# Redesigning a minibinder against RecX

The target is the regulatory protein RecX from Candidatus Gottesmanbacteria, or possibly one domain of it: MDDEGLIKAKNYALRLIAIRPRSEREIKDKLTIYLRKKGLPGKLIEVVVSHLKEFDFINDTDFAKWWIMQRGTSAIRGSKIITLELKSKGVSSDIITELLPNPDDNQELEKAKIVISKSLRRKYSSFSPQIVKMKLANLLFRRGFTSQVIKKAIDETIQKS

The starting design is an 80-residue minibinder: MLDELYRKAARYFKKALKFIESDKSSEETKALVLAVAFMRSGLSESEFEEFFKYPSGFGRRFLKYAKAFRDKFRKELDDD

Structure prediction before any mutation:
Amino acid sequence: MDDEGLIKAKNYALRLIAIRPRSEREIKDKLTIYLRKKGLPGKLIEVVVSHLKEFDFINDTDFAKWWIMQRGTSAIRGSKIITLELKSKGVSSDIITELLPNPDDNQELEKAKIVISKSLRRKYSSFSPQIVKMKLANLLFRRGFTSQVIKKAIDETIQKS
Amino acid sequence: MLDELYRKAARYFKKALKFIESDKSSEETKALVLAVAFMRSGLSESEFEEFFKYPSGFGRRFLKYAKAFRDKFRKELDDD
């Protein structure tokens, strides 16, 4: 009975992981729902999670690395939004600070300038400088840059001359 | 060879073997661990066959398990 319930819980978690990496928090949340549906004891969650962590099938560093790569495939993104997403997935601040730069540092400024440069090549020739700055600020905000980085990047790349 | 891809793949297969050798779980659990290792390795079917070519019987059996369990359990996960 405890053996059978443990096997069911562990197999459910492994099936989730087979699809894609999952954070520890996501696995716990999914197990909570699954165990309630099956009438199985909630204490099984920590047994399953501990076992799968021992063998690195649950690993928040690996999940965070995967998430960062996945979020960067379509566009350059600032550390602010990726940090918020990883926190919502339950990834610790220690892991996040190891993998992502401070959202206000020079690496973020350089990323923002690249986004501006690429955007300016394609459009905006018909707009006033004030409208261009507004459109770029909105784009950078959607890409997850801080207000401080946005202002500085625009000031340093969009000349009044 | 694609050193970085195969190094990543070897890491996952090593975890799977270590789990299977140390765990007294059911045959189903062991098959799932093998499927996880394959799916997380990032290898295509042809890359997997190339990676395991030297003991090719093992590699083909491993791939067959991984495909069968992925297809079977994908539907169950989507229904939940």

The site combines a helical stretch of RecX, including Lys10, Asn11, Leu14, Arg15 and Ala18, with a nearby patch formed by His51, Phe55, Asp56 and Phe57. The binder meets it mainly through its first two helices and the loop between them.

All structures here, and the direction of every binding change, are computational predictions that no measurement has confirmed. Each candidate is built on the current lead, the best design so far, and compared with it.

## Candidate 1: R40W

With R40W, predicted binding is essentially unchanged. Arg40, on the binder's second helix, lies against target Pro21. Tryptophan keeps that contact and also reaches target Ile17 and Asp62, but the extra surface brings no clear benefit. The starting design remains the lead.

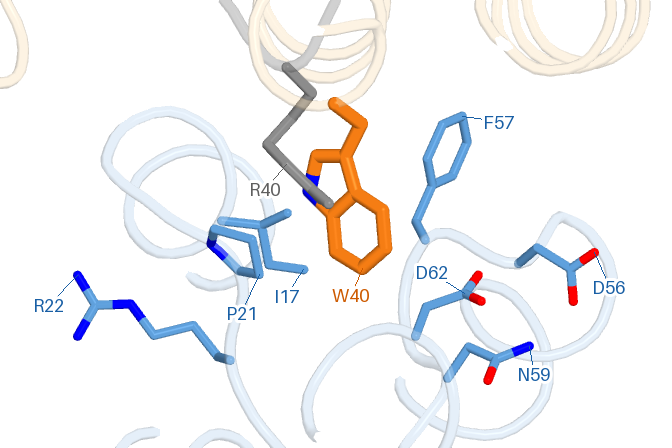
R40W near target Ile17, Pro21 and Asp62, with the old side chain in gray, the new one in orange and target residues in blue. Throughout, dashed lines are the polar contacts of just the one model drawn; the text follows the consensus of the predictions, so the two can differ.

## Candidate 2: K18E/L32K/L77I

K18E/L32K/L77I sharply reduces predicted binding. In the lead, binder Lys18 rests on target Phe55, while binder Leu32 and Leu77 flank target Arg15. The candidate has no reliable modelled placement, so its contacts cannot be read. A lysine beside target Leu14 and the positive Arg15 is a plausible problem, but any of these replacements could contribute. None is kept.

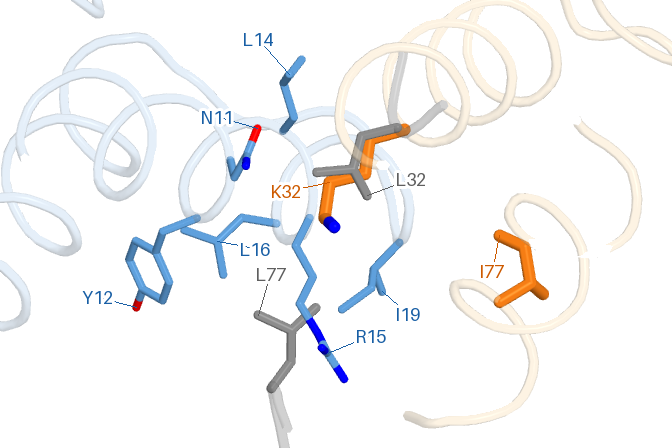
L32K and L77I with target Asn11, Tyr12, Leu14, Arg15, Leu16 and Ile19.

## Candidate 3: D23S/A35L/M39Q

The modelled interface improves with D23S/A35L/M39Q. In the binder's loop, Ser23 trades aspartate's salt bridge to target Lys10 for a hydrogen bond and gives up contact with His51. On the second helix, Gln39 keeps methionine's packing against target Ala18 and adds a hydrogen bond to its backbone. Leu35 only grazes that alanine, where Ala35 had no lasting contact.

Binder Phe19 also gains contact with target Lys10 and Leu52. That packing and the glutamine's hydrogen bond may both help, though the credit cannot be divided. All three replacements enter the new lead.

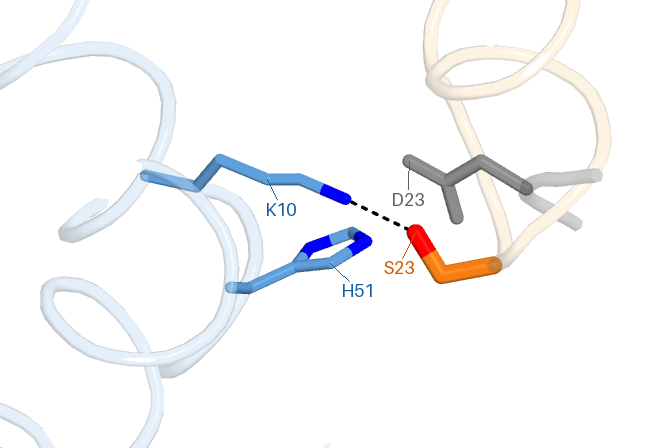
D23S beside target Lys10 and His51.

## Candidate 4: V36A

V36A is expected to give a weaker binder. Val36, on the second helix, fits against target Ile17, Ala18 and Phe57, whereas alanine reaches only Phe57. Binder Ser22 and Ser23 also lose their hydrogen bonds to the target. The smaller side chain probably leaves this hydrophobic patch underfilled, and valine stays.

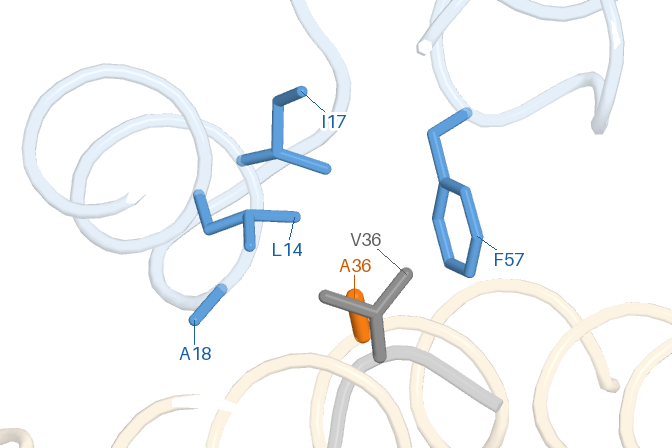
V36A among target Leu14, Ile17, Ala18 and Phe57.

## Candidate 5: K24T

K24T leaves predicted binding about where it was. Lys24, in the binder's loop, forms a salt bridge with target Asp3 and a backbone hydrogen bond to Lys10. Threonine gives up both and leans on target Ile7 instead. The trade appears even, suggesting that the charge is dispensable. The lead keeps lysine.

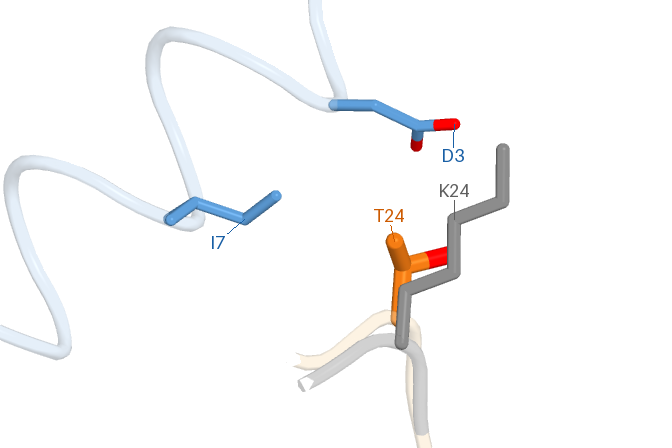
K24T with target Asp3 and Ile7.

## Candidate 6: E28D

Predicted binding is reduced by E28D. Glu28, on the binder's second helix, lies against target Asn11 and forms a salt bridge with Arg15. Aspartate has the same charge but holds neither contact, probably because it is one methylene too short. The replacement is dropped.

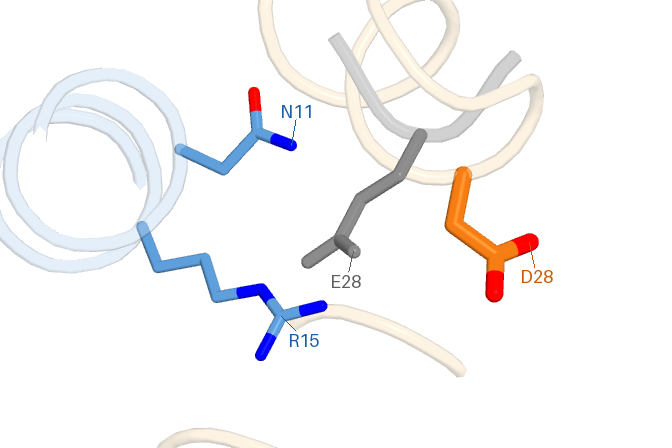
E28D with target Asn11 and Arg15.

## Candidate 7: E28Y

With E28Y, the modelled interface is about as good as the lead's. Tyrosine retains the packing on target Asn11 and replaces the salt bridge to Arg15 with a hydrogen bond. Set beside aspartate, this suggests that reaching these partners matters more than carrying a negative charge. With no clear gain, Glu28 stays.

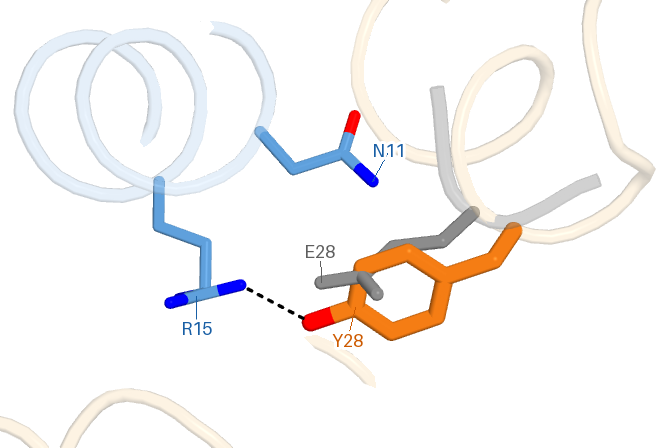
E28Y with target Asn11 and Arg15.

## Candidate 8: K15L/E28N/F73L

The modelled interface deteriorates with K15L/E28N/F73L. On the binder's first helix, Leu15 loses lysine's salt bridge to target Asp56 and merely brushes the surface. Binder Asn28, short like aspartate, loses hold of target Asn11 and Arg15. On the fourth helix, Leu73 preserves phenylalanine's contacts with target Arg15 and Ile19. The lost salt bridges are likely contributors, although their effects are not separated. The lead stands.

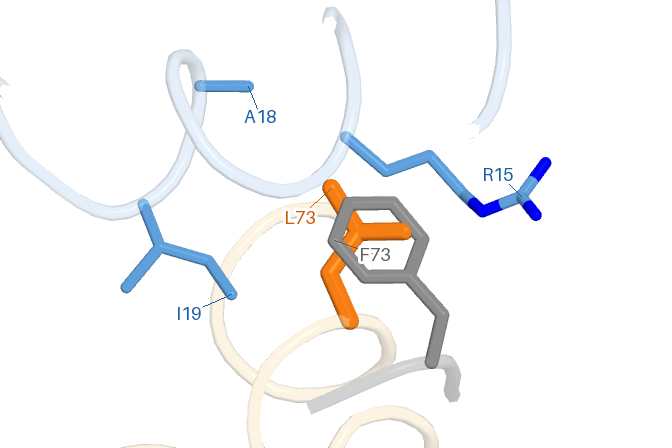
F73L near target Arg15, Ala18 and Ile19.

## Candidate 9: K18Q/K24P/V33A

Predicted binding is improved by K18Q/K24P/V33A. Binder Gln18 rests on target Phe55 as lysine did, and binder Ala33 keeps valine's contact with Phe57 while losing Leu14. In the loop, Pro24 gives up the salt bridge to target Asp3 but packs against Asp3, Leu6 and Ile7, retaining the backbone hydrogen bond to Lys10.

Nearby, binder Ser25 and Thr29 gain hydrogen bonds to target Lys10 and Asn11, respectively. Proline may steady the loop while supplying a nonpolar surface, but it is not tested alone. This candidate becomes the current lead.

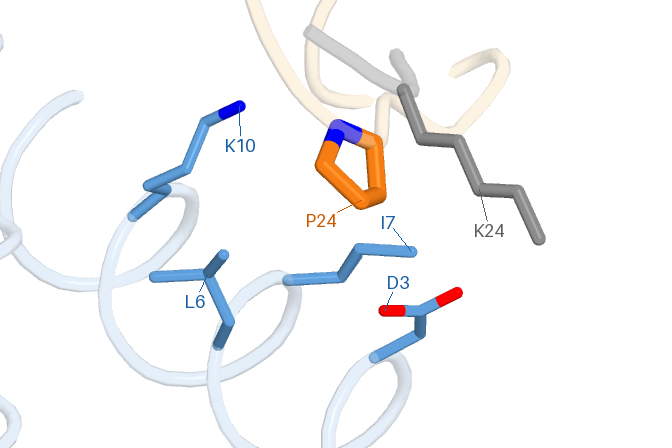
K24P with target Asp3, Leu6, Ile7 and Lys10.

## Candidate 10: F19R/S26E/L77Y

F19R/S26E/L77Y is expected to be a much weaker binder. In the lead, binder Phe19 nestles among target Lys10, Leu14, His51, Leu52, Phe55 and Phe57. Binder Ser26 hydrogen-bonds to target Asn11, and binder Leu77 covers Tyr12, Arg15, Leu16 and Ile19. No dependable arrangement emerges for the candidate. Putting arginine's charge into a largely hydrophobic pocket is a likely cost, though the other replacements may add to it. All are discarded.

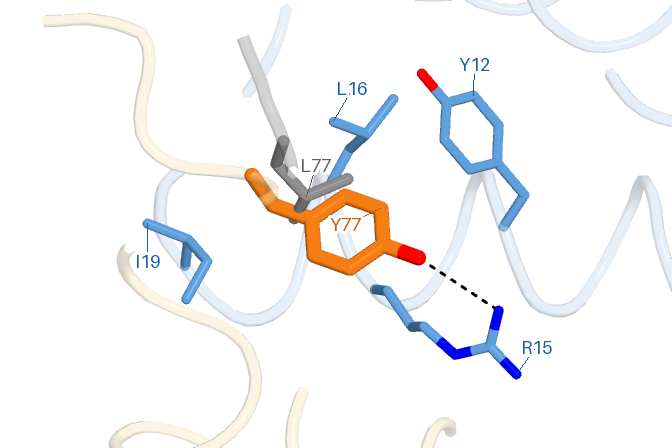
L77Y with target Tyr12, Arg15, Leu16 and Ile19.

## Candidate 11: K15H/A16M/A33F

Predicted binding falls steeply with K15H/A16M/A33F. Binder His15 exchanges the salt bridge to target Asp56 for a hydrogen bond to the Phe55 backbone and contact with Phe57. Binder Met16 loses alanine's light touch on Phe57, while Phe33 reaches both target phenylalanines.

Meanwhile, binder Phe19 loses contact with target Lys10, Leu14 and His51. The added bulk may be crowding it out of its pocket. The lead is retained.

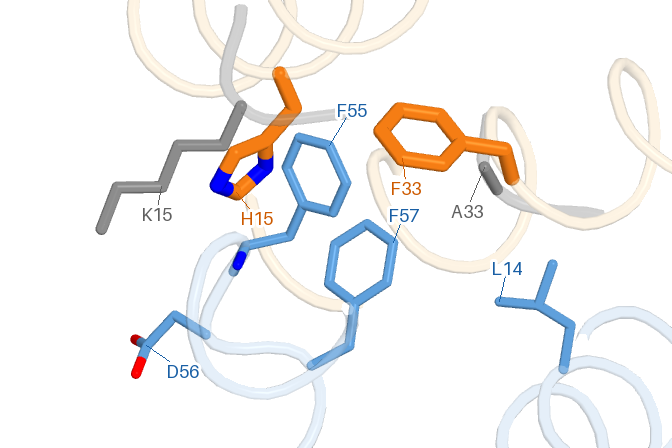
K15H and A33F with target Leu14, Phe55, Asp56 and Phe57.

## Candidate 12: R40K

R40K makes little difference to predicted binding. In the current lead, Arg40 hydrogen-bonds to the backbone of target Asp56 and Phe57 and packs against Phe57. Lysine keeps only the bond to Asp56. As with tryptophan, the position seems tolerant, and arginine remains.

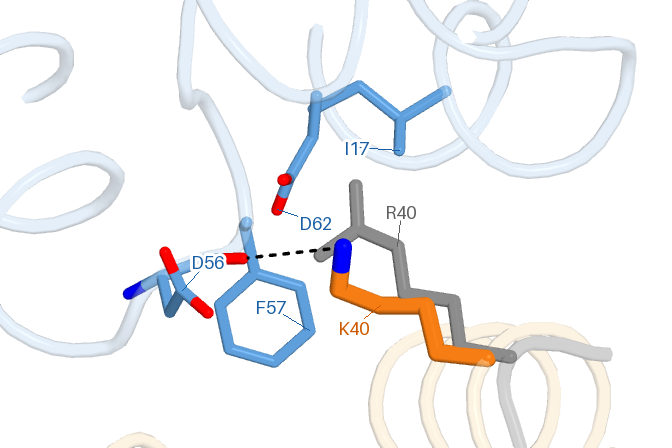
R40K near target Ile17, Asp56, Phe57 and Asp62.

## Candidate 13: L5Q

Predicted binding is effectively unchanged by L5Q. Neither side chain at this position on the binder's first helix makes lasting contact with RecX. Binder Arg40 shifts from target Phe57 toward Asp56 and Asp62, with no apparent net effect. Leu5 stays.

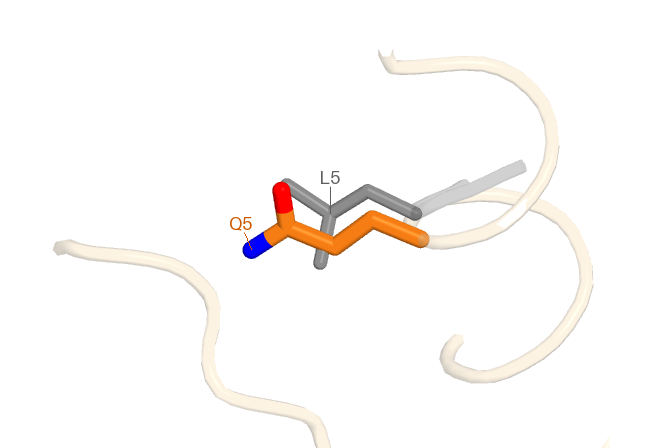
L5Q, with no target residue close enough to be drawn.

## Candidate 14: K15I/F19L/L32F

The modelled interface deteriorates severely with K15I/F19L/L32F. Binder Ile15 touches target Phe55 but cannot replace lysine's salt bridge to Asp56. Binder Leu19 keeps most of phenylalanine's neighbors, losing target Lys10. Binder Phe32 adds target Ala18 to leucine's contacts with Leu14 and Arg15.

Elsewhere, binder Ser26 loses its hydrogen bond to target Asn11, and Ala33 separates from Phe57. A poorer overall fit is plausible, but these shifts do not fully explain so large a drop. Nothing is carried forward.

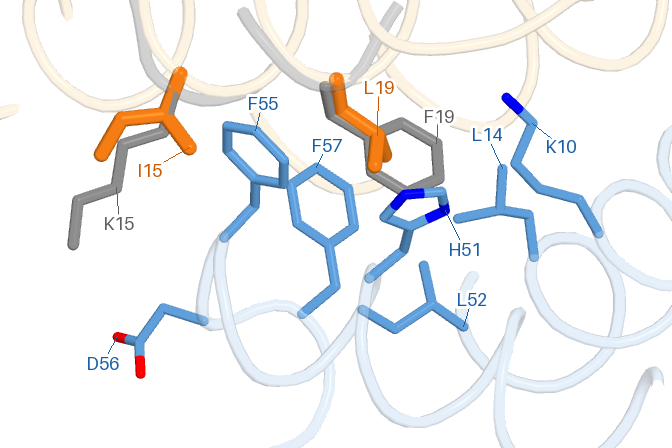
F19L and K15I with target Lys10, Leu14, His51, Leu52, Phe55, Asp56 and Phe57.

## Candidate 15: P24A/E28L/R40W

P24A/E28L/R40W reduces predicted binding. Binder Ala24 holds none of proline's contacts, and Leu28 only skims target Asn11, without the salt bridge to Arg15. Binder Trp40 leaves the target's Asp56 and Phe57 backbone for Ile17, Pro21 and Asp62. Since R40W alone was neutral in the starting design, suspicion falls more on the other two replacements. The lead does not change.

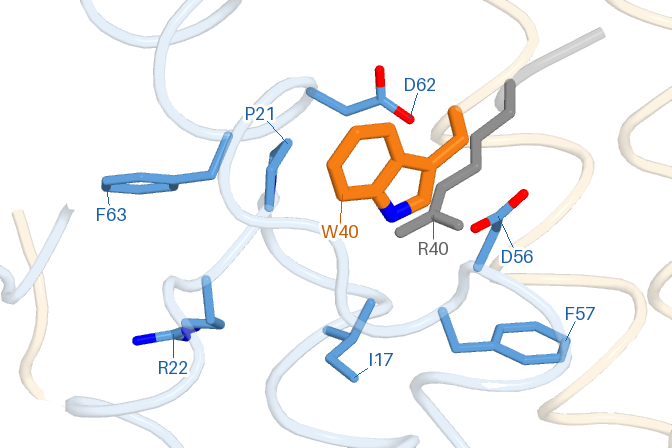
R40W near target Ile17, Pro21, Asp56, Phe57 and Asp62.

## Candidate 16: F58V

F58V is expected to make a stronger binder. Position 58 lies on the binder's fourth helix, and neither phenylalanine nor valine holds a contact with RecX there. The contacts therefore do not explain the gain, which might arise within the binder's own fold. Val58 joins the lead.

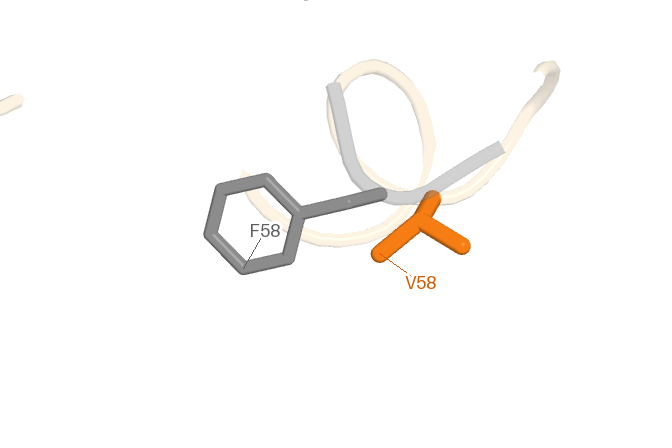
F58V, with no target residue near enough to be shown.

## Candidate 17: S25W/E28V/L32K

Predicted binding is greatly reduced by S25W/E28V/L32K. In the lead, binder Ser25 lightly touches target Ile7 and Lys10, Glu28 pairs with target Arg15, and Leu32 lies on Leu14 and Arg15. The candidate cannot be placed with confidence. Swapping an acid for valine and adding a lysine near Arg15 could be electrostatically unfavorable, but the bulky tryptophan may also interfere. The lead stands.

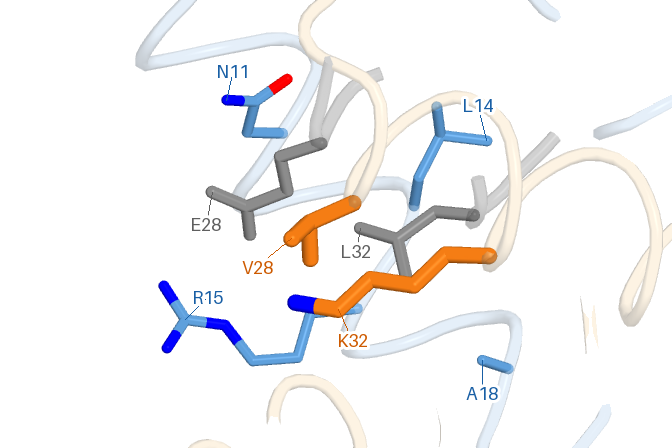
L32K and E28V with target Asn11, Leu14, Arg15 and Ala18.

## The resulting design

Candidate 16 is the best overall, carrying K18Q/D23S/K24P/V33A/A35L/M39Q/F58V. Its interface is modelled with confidence, and its predicted binding is greatly improved over the start.

Its sequence is: MLDELYRKAARYFKKALQFIESSPSSEETKALALLVAFQRSGLSESEFEEFFKYPSGVGRRFLKYAKAFRDKFRKELDDD

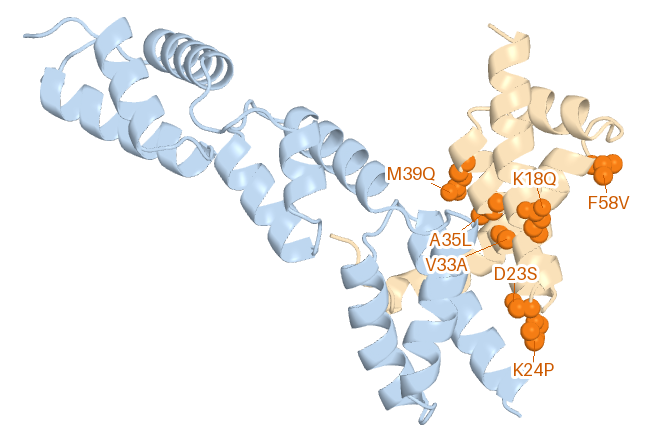
The whole final complex, with the target in pale blue, the binder in pale orange and side chains that differ from the start as orange spheres.

## What RecX wants from a binder

The predictions favor a closely fitted hydrophobic center. Binder Phe19 fills the pocket around target Leu14, Leu52, Phe55 and Phe57, while binder Val36 covers Ile17, Ala18 and Phe57. Binder Leu32 and Leu77 supply nonpolar surface around the target's Arg15 helix. Of these, only Val36 is tested alone, and shrinking it reduces predicted binding.

Around that center, the models favor polar side chains that reach their partners. Binder position 28 needs to reach target Asn11 and Arg15, as glutamate and tyrosine do. The best design also pairs binder Lys15 with target Asp56, Ser23 with target Lys10, and Gln39 with the target's Ala18 backbone, while Pro24 sits against target Leu6 and Ile7. Binder positions 5 and 40 tolerate the alternatives tried, and valine is preferred to phenylalanine at 58, away from the interface.

The clearest things to avoid are alanine at binder position 36 and aspartate at 28. The predictions also argue against positive charge at 19 or 32, added bulk around Phe19, and losing Lys15, although that evidence comes only from combined replacements.